The target is a DUF35 domain-containing protein from Congregibacter sp., possibly just one domain of it: MKRIQPQVNGLSSEFFDGCNQGLLKLQSCLNCHAVQFYPRVLCAMCSERDMVWINASGRGNVASFTIVRRALTEGYEAPYVVALIDLEEGPRMMSNIVDCSPEIVVVGAPVKVAFTAWSDTLSLPVFVLDNEK

The starting binder is a nanobody, numbered sequentially along its chain: QVQLQESGGGLVQAGGSLRLSCAASGNSYSLQIMGWYRQAPGKEREFVAAITLSGKTSYADSVKGRFTISRDNAKNTVYLQMNSLKPEDTAVYYCASLVPKYWGQGTQVTVSS

Folding the sequences together gives this model.
């Protein structure tokens, strides 16, 4: 059976190369300085082409989440958490929260990126709780 | 935590030059893109120039050809060489890290006619 693989192309390859090195990479616009998660040729805010890659800290907070209680795909194991994460650099991304009981996840919880092997050649980002209690 | 310390501001005659410096400290994630903004009295803060770790630069149209941003990565220092200064360049100049944004205290540049 197979996991669905993300499309890797000339535009997205920098992001996936970063993941394989344990780095969460984002694009920043040198014109308006907005940061965006989804790789694009143009800045989503000002439409200029002057995009550069940066390394994100990997820290953020849970913006929203849901607990999936029935496995919808092979190789996955209910229950698991799908979340929107507000990264400290500004953009929001979707990911999983792992390595905790789903029931302790709350909106606003601090999280930090980790990387999980997705195939023999690809790691993808997930998040873990970054609690100080 | 990011700390940014500007220096080099002052009074200069139109047509003159100044070089601003910004000593930066902080984590590597916060110092990847550094730059300069400026704010004249009664106006919003505006972008002047930015530079990446690799040396890629961007400039506001109003300063292209006259201002040059550079950086010394070993010293974590960013420079703004300002040539052919005009009275319209009078402002408080802020060093900034751009992602996430942090600001220095600002240094006054005054260009007299």
């Amino acid at each position: 059976m197979k996991r669905i693989q993300p499309q890797v192309n000339g535009l997205s390859s920098e992001f996936f190369d970063g993941c394989n090195q344990g780095l969460l990479k984002l694009q920043s616009c040198l014109n308006c300085h907005a940061v965006q998660f989804y790789p694009r040729v143009l800045c989503a805010m000002c439409s200029e082409r002057d995009m550069v890659w940066i390394n994100a800290s990997g820290r953020g907070n849970v913006a929203s989440f849901t607990i999936v209680r029935r496995a919808l795909t092979e190789g996955y194991e209910a229950p698991y958490v799908v979340a929107l994460i507000d990264l400290e650099e500004g953009p929001r991304m979707m990911s999983n929260i792992v390595d905790c009981s789903p029931e302790i996840v709350v909106v606003g919880a601090p999280v930090k990126v980790a990387f999980t092997a997705w195939s023999d050649t690809l790691s993808l980002p997930v998040f873990v709780l970054d609690n100080e209690k | 935590q990011v700390q940014l310390q500007e220096s080099g501001g002052g009074l200069v005659q139109a047509g003159g030059s100044l070089r601003l410096s910004c000593a930066a400290s902080g984590n590597s994630y916060s110092l990847q893109i550094m730059g300069w903004y400026r704010q004249a009295p009664g106006k919003e803060r505006e972008f002047v120039a930015a530079i990446t770790l690799s040396g890629k630069t961007s400039y506001a149209d109003s300063v292209k050809g006259r201002f040059t941003i550079s950086r010394d990565n070993a010293k974590n220092t960013v420079y703004l060489q300002m040539n052919s200064l005009k009275p319209e360049d009078t402002a408080v100049y802020y060093c900034a890290s751009l992602v996430p944004k942090y600001w220095g205290q600002g240094t006054q540049v005054t260009v007299s006619s």

The site combines two stretches of the target's strands and loops, S28 to H33 and D50 to S57, with E88 and E89 alongside. It offers the hydrophobic side chains of L30, V52 and I54, a histidine ring, several acids and exposed backbone. The nanobody reaches it with all three CDR loops and with framework residues Y37 and F47. All structures and binding effects here are computed, and none has been checked by experiment.

Each trial mutates the working design, the best so far, and is compared with it. Trial 1 makes I33V in CDR1, where the isoleucine rests against the target's L30 and I54. Predicted affinity falls. The variant has no reliable pose, so its contacts are unknown, but valine is one carbon shorter and may not bridge those two side chains.

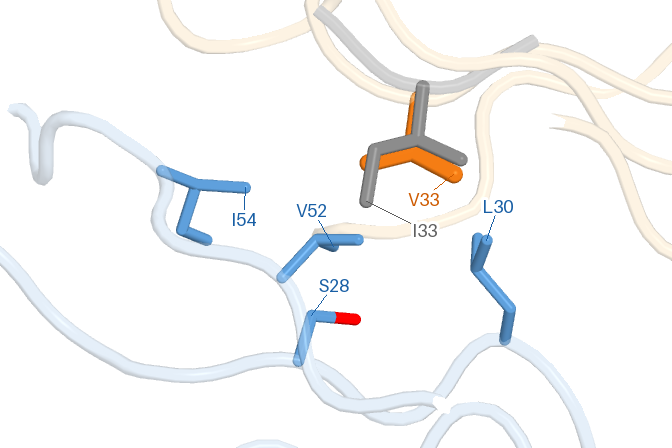
I33V beside target S28, L30, V52 and I54, with the old side chain gray, the new one orange and the target's residues blue. Only one of the repeated predictions is pictured each time, with dashes for its possible hydrogen bonds; the description keeps to bonds found in a majority of the models.

Trial 2 pairs Q32E in CDR1 with S58A in CDR2. The glutamine lies against target I54 and N55 and hydrogen bonds to the N55 backbone, while the serine touches target L30 and bonds to its backbone. The calculation disfavors the pair and settles on no clear pose. Glutamate lacks glutamine's hydrogen bond donor and alanine lacks serine's hydroxyl, so either could cost a backbone bond.

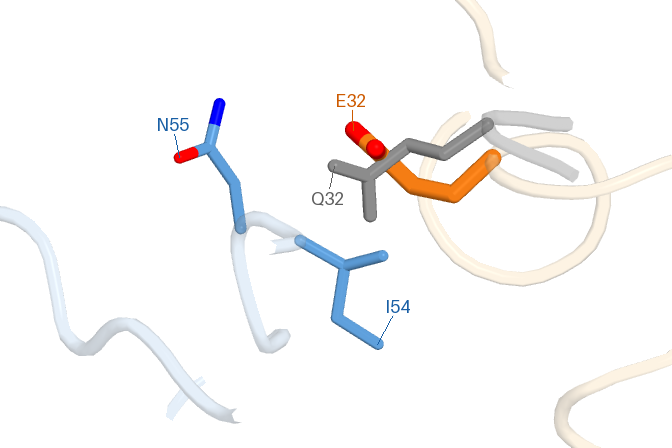
Q32E with target I54 and N55.

Trial 3 combines Y29L and T52G. In CDR1, Y29 covers target N55, A56 and S57, and in CDR2, T52 touches target L30 and V52. Predicted affinity is about level, and the starting design stays. With the pose uncertain, the contacts cannot explain why the smaller residues are tolerated.

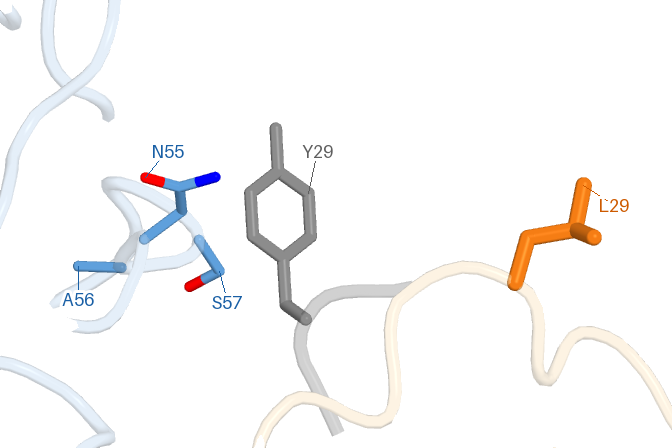
Y29L near target N55, A56 and S57, with the variant overlaid on the earlier pose.

Trial 4 puts Q32E together with V99G. Besides changing the glutamine that bonds to the target's N55 backbone, this removes a CDR3 valine nestled against target V35, I54 and E89. The result is a predicted loss, with no dependable pose. Glycine gives up hydrophobic surface and loosens the loop, though Q32E could be equally responsible.

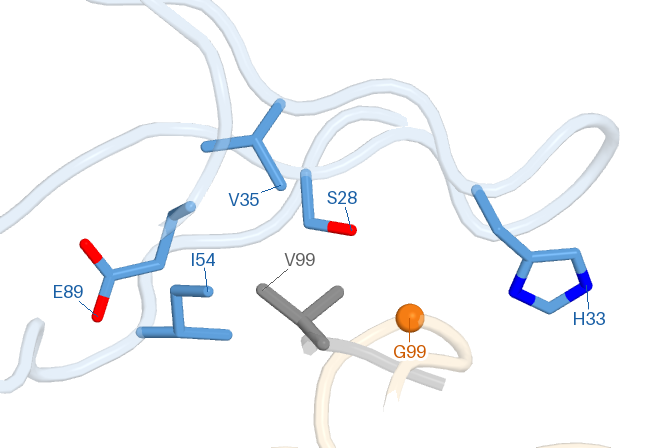
V99G among target S28, H33, V35, I54 and E89.

Trial 5 makes K56R and S58E in CDR2. The lysine touches target L30 and V52 and forms a salt bridge with target D50, and the serine bonds to the L30 backbone. Predicted affinity drops, and the binder's placement is unclear. Arginine keeps the positive charge, but glutamate brings a negative one near D50, a possible source of repulsion.

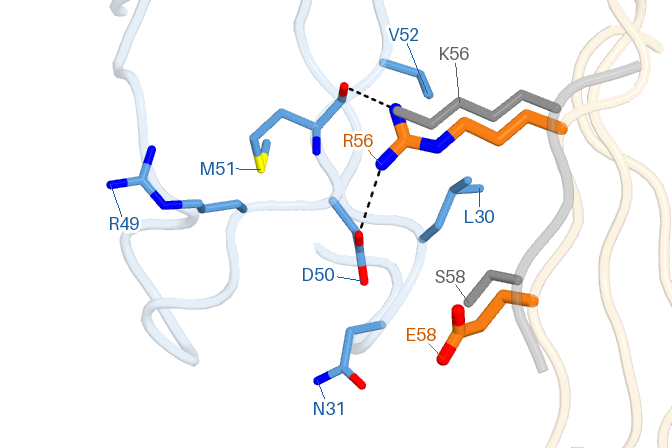
K56R and S58E with target L30, N31, R49, D50, M51 and V52.

Trial 6 is L98G, which removes a CDR3 leucine that leans on target H33. It is disfavored by the calculation. No trustworthy pose emerges, but lost packing and a more flexible loop are both plausible causes.

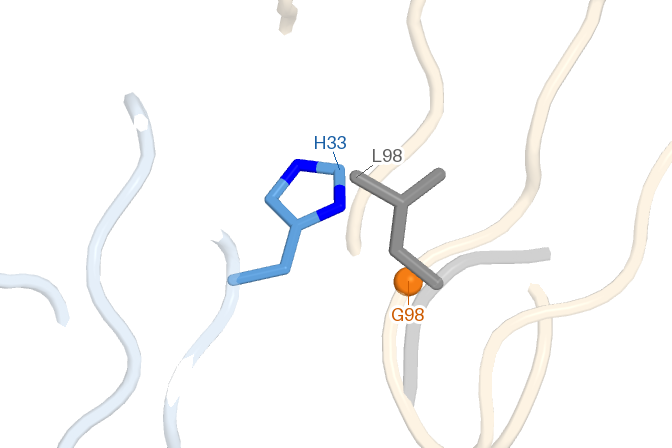
L98G next to target H33.

Trial 7 makes T52E and S58N, replacing the threonine on target L30 and V52 and the serine bonded to the L30 backbone. This is a predicted gain, and the pair enters the working design.

The binder shifts on the target. Its E52 only grazes target V52 and W53, and its N58 touches L30 without the old hydrogen bond. Binder Y37 now bonds to the L30 backbone, exchanging its hydrogen bond with target H33 for packing against it, and binder Y29 gains a bond to target E89. Meanwhile, binder I33 leaves L30 and binder F47 leaves H33. The benefit probably comes from this new seating, and neither mutation can be credited alone.

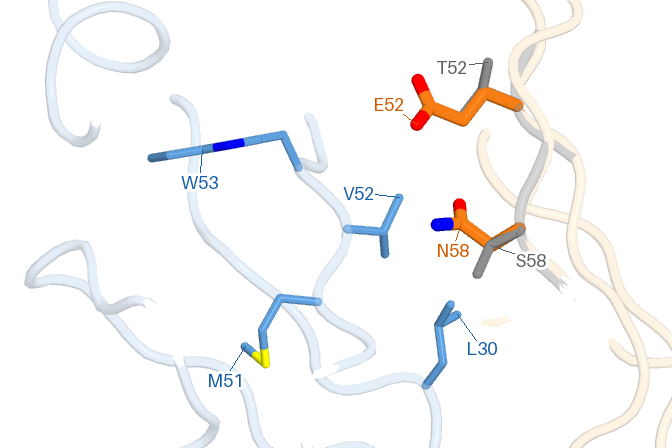
S58N and T52E with target L30, M51, V52 and W53, the old binder overlaid on the new pose.

Trial 8 tries E52M, at the glutamate that skims target V52 and W53. Predicted affinity falls, and the pose becomes uncertain. Methionine might seem a natural partner for those hydrophobic residues, and the glutamate's sparse contacts do not explain the preference.

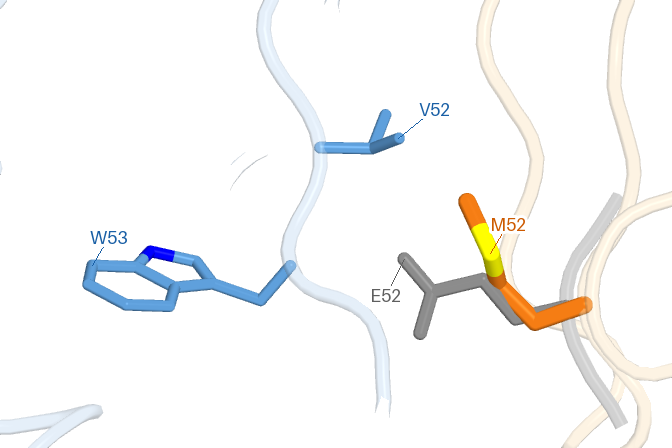
E52M beside target V52 and W53.

Trial 9 makes L98V. In the shifted pose, this leucine only brushes target L30 and H33. The calculation strongly favors the mutation, and it is carried forward. The valine packs against L30, its backbone hydrogen bonds to H33, and neighboring binder V99 picks up contact with target V35. A compact, branched side chain probably lets CDR3 sit closer while keeping the hydrophobic surface that glycine lacks.

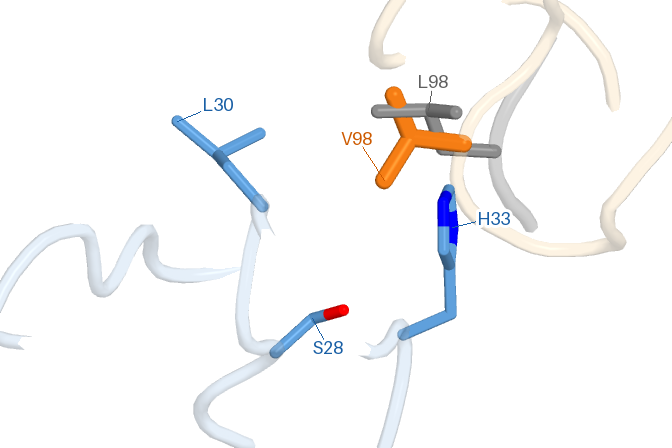
L98V with target S28, L30 and H33.

Trial 10 returns to I33V, now that the isoleucine touches only target I54. Predicted affinity hardly moves, so the working design keeps isoleucine. The valine meets target V52 instead, as does binder E52, while CDR3 loses the backbone bond from V98 to target H33 and the contact from V99 to target V35. These changes may cancel. A mutation disfavored in the starting design can thus be neutral in another setting.

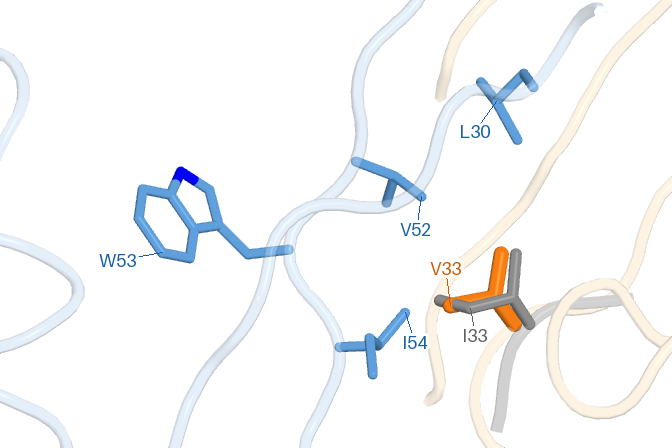
I33V among target L30, V52, W53 and I54.

Trial 11 combines Y29R and A50Y. The tyrosine lies on target A56 and S57 and bonds to E89, and the small CDR2 alanine touches target L30. A large predicted loss follows, with no convincing pose. Arginine could in principle pair with E89, but it gives up the flat ring, and a tyrosine at binder position 50 may be too bulky to fit against L30.

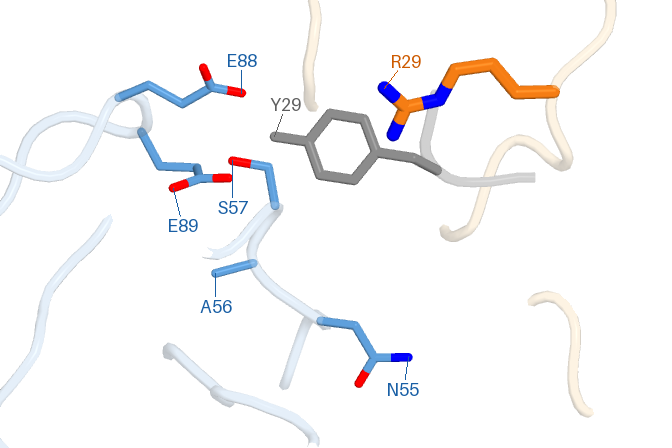
Y29R near target N55, A56, S57, E88 and E89, with the variant overlaid on the earlier pose.

Trial 12 makes Y59S in CDR2, at a residue with no lasting target contact. Predicted affinity is essentially unchanged, and the mutation is not kept. The serine also stays clear of the target, which likely explains the indifference, although binder E52 gains contact with target V52.

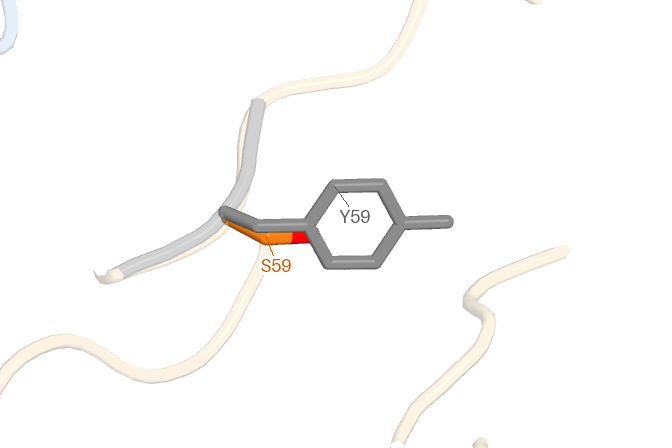
Y59S, with no target residue close enough to draw.

Trial 13 joins K56R with V98L. The lysine no longer holds any steady contact, whereas the valine packs on target L30 and bonds through its backbone to H33. Predicted affinity falls sharply and the pose is unresolved. Undoing the valine is the likely cause, given trial 9, though arginine may contribute.

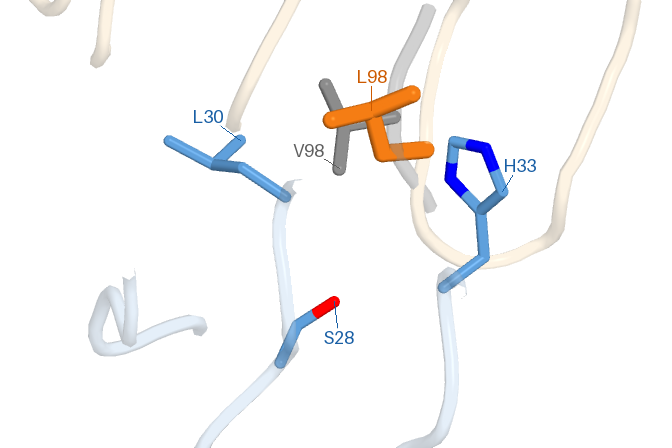
V98L with target S28, L30 and H33.

Trial 14 makes Q32N and K101Q. The glutamine still touches target I54 and N55 and bonds to the N55 backbone, and the CDR3 lysine rests on target H33. The pair is heavily disfavored by the calculation, and no reliable pose is found. Asparagine may be too short to reach the backbone, and glutamine may cover H33 less well than lysine.

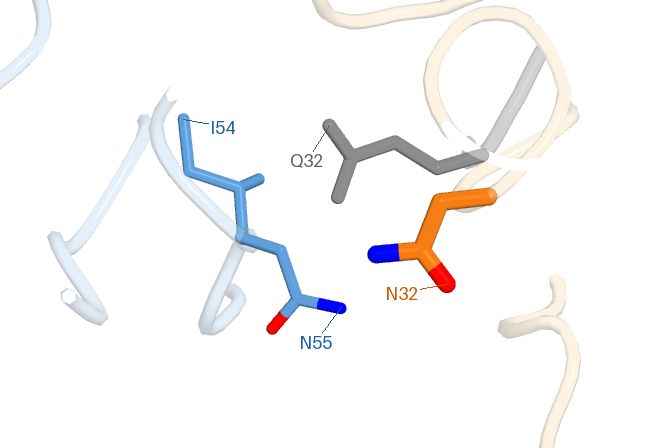
Q32N beside target I54 and N55.

Trial 15 pairs Y29D with N58Q, changing the tyrosine on target A56, S57 and E89 and the asparagine on target L30. The outcome is a predicted loss. Q58 keeps the L30 contact and adds a bond to the target's M51 backbone, but D29 holds no steady contact, perhaps because it is short and shares the charge of E89. Binder Q32 also leaves target I54, and binder V98 trades its L30 contact and backbone bond for packing on target H33. The losses apparently outweigh the additions.

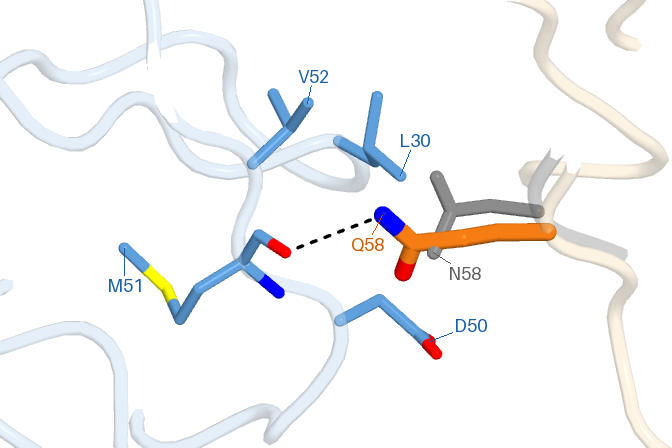
N58Q with target L30, D50, M51 and V52.

Trial 16 makes I33V together with P100L. The isoleucine touches target I54, and the CDR3 proline has no consistent contact. Predicted affinity rises, and both mutations join the working design.

As in trial 10, binder V33 and E52 meet target V52, while the V98 backbone bond and the contact between V99 and target V35 disappear. L100 stays off the target, but its neighbor K101 now bonds to the target's H33 backbone. Since I33V alone is neutral, replacing the proline seems to matter, perhaps by freeing the loop to position K101. Whether it helps without V33 is untested.

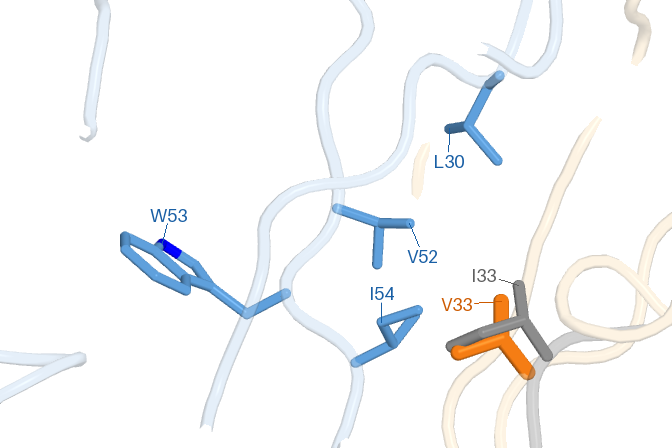
I33V with target L30, V52, W53 and I54.

Trial 17 makes Y29I and N58D, at the tyrosine that bonds to target E89 and covers A56 and S57, and the asparagine against target L30. Predicted affinity drops steeply, leaving no well-defined pose. Isoleucine cannot make the tyrosine's hydrogen bond, and aspartate puts a negative charge near target D50. Either could be to blame.

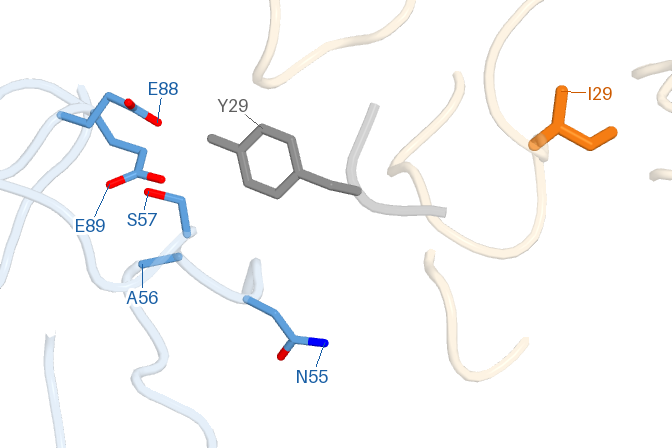
Y29I near target N55, A56, S57, E88 and E89, with the variant overlaid on the earlier pose.

Trial 18 combines Q32H and K101S. The glutamine touches target I54 and N55 and bonds to the N55 backbone, while the lysine packs against target H33 and bonds to its backbone. The calculation gives a large predicted loss. Histidine reproduces the glutamine's contacts, but serine scarcely reaches H33. That points toward the lost lysine, although the mutations are not tested separately.

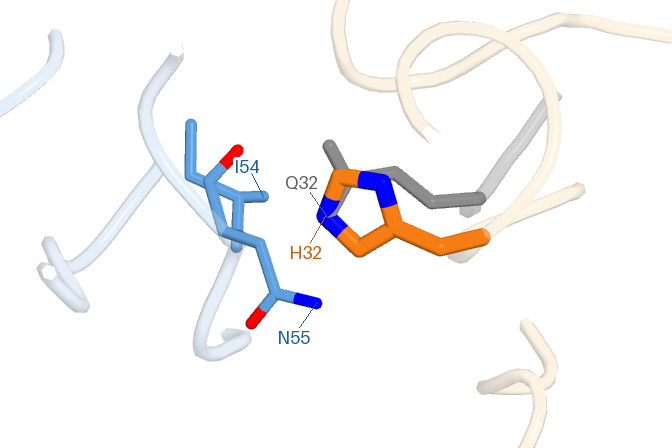
Q32H beside target I54 and N55.

The best design overall comes from trial 16 and carries I33V, T52E, S58N, L98V and P100L. Its predicted affinity is far above that of the start, with moderate confidence in the modeled interface: QVQLQESGGGLVQAGGSLRLSCAASGNSYSLQVMGWYRQAPGKEREFVAAIELSGKTNYADSVKGRFTISRDNAKNTVYLQMNSLKPEDTAVYYCASVVLKYWGQGTQVTVSS

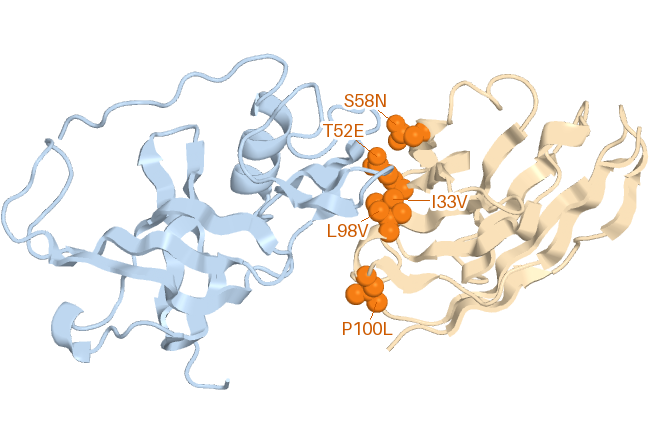
The final complex, with the target pale blue, the binder pale orange and side chains that differ from the start as orange spheres.

For this target, the predictions favor a binder that surrounds L30 and covers H33. Binder Y37, F47, A50, N58 and V98 gather around L30, with Y37 bonding to its backbone, while binder Y37, K101 and W103 meet H33. The clearest single preference is for compact valine at binder position 98, where leucine beats glycine but trails valine. Position 101 appears to need lysine's reach, possibly helped by leucine in place of proline at 100.

Along the rest of the site, the favored binder sets V33 and E52 against target V52, and V99 against target I54. It keeps a hydrogen bond donor long enough to reach the target's N55 backbone at position 32, and a tyrosine at 29 that spans target A56, S57 and E89. Methionine at binder position 52 and glycine at 98 are each disfavored alone. On the weaker evidence of paired mutations, the predictions also argue against acids at binder positions 29, 32 and 58, bulk at 50, glycine at 99 and shorter side chains at 101.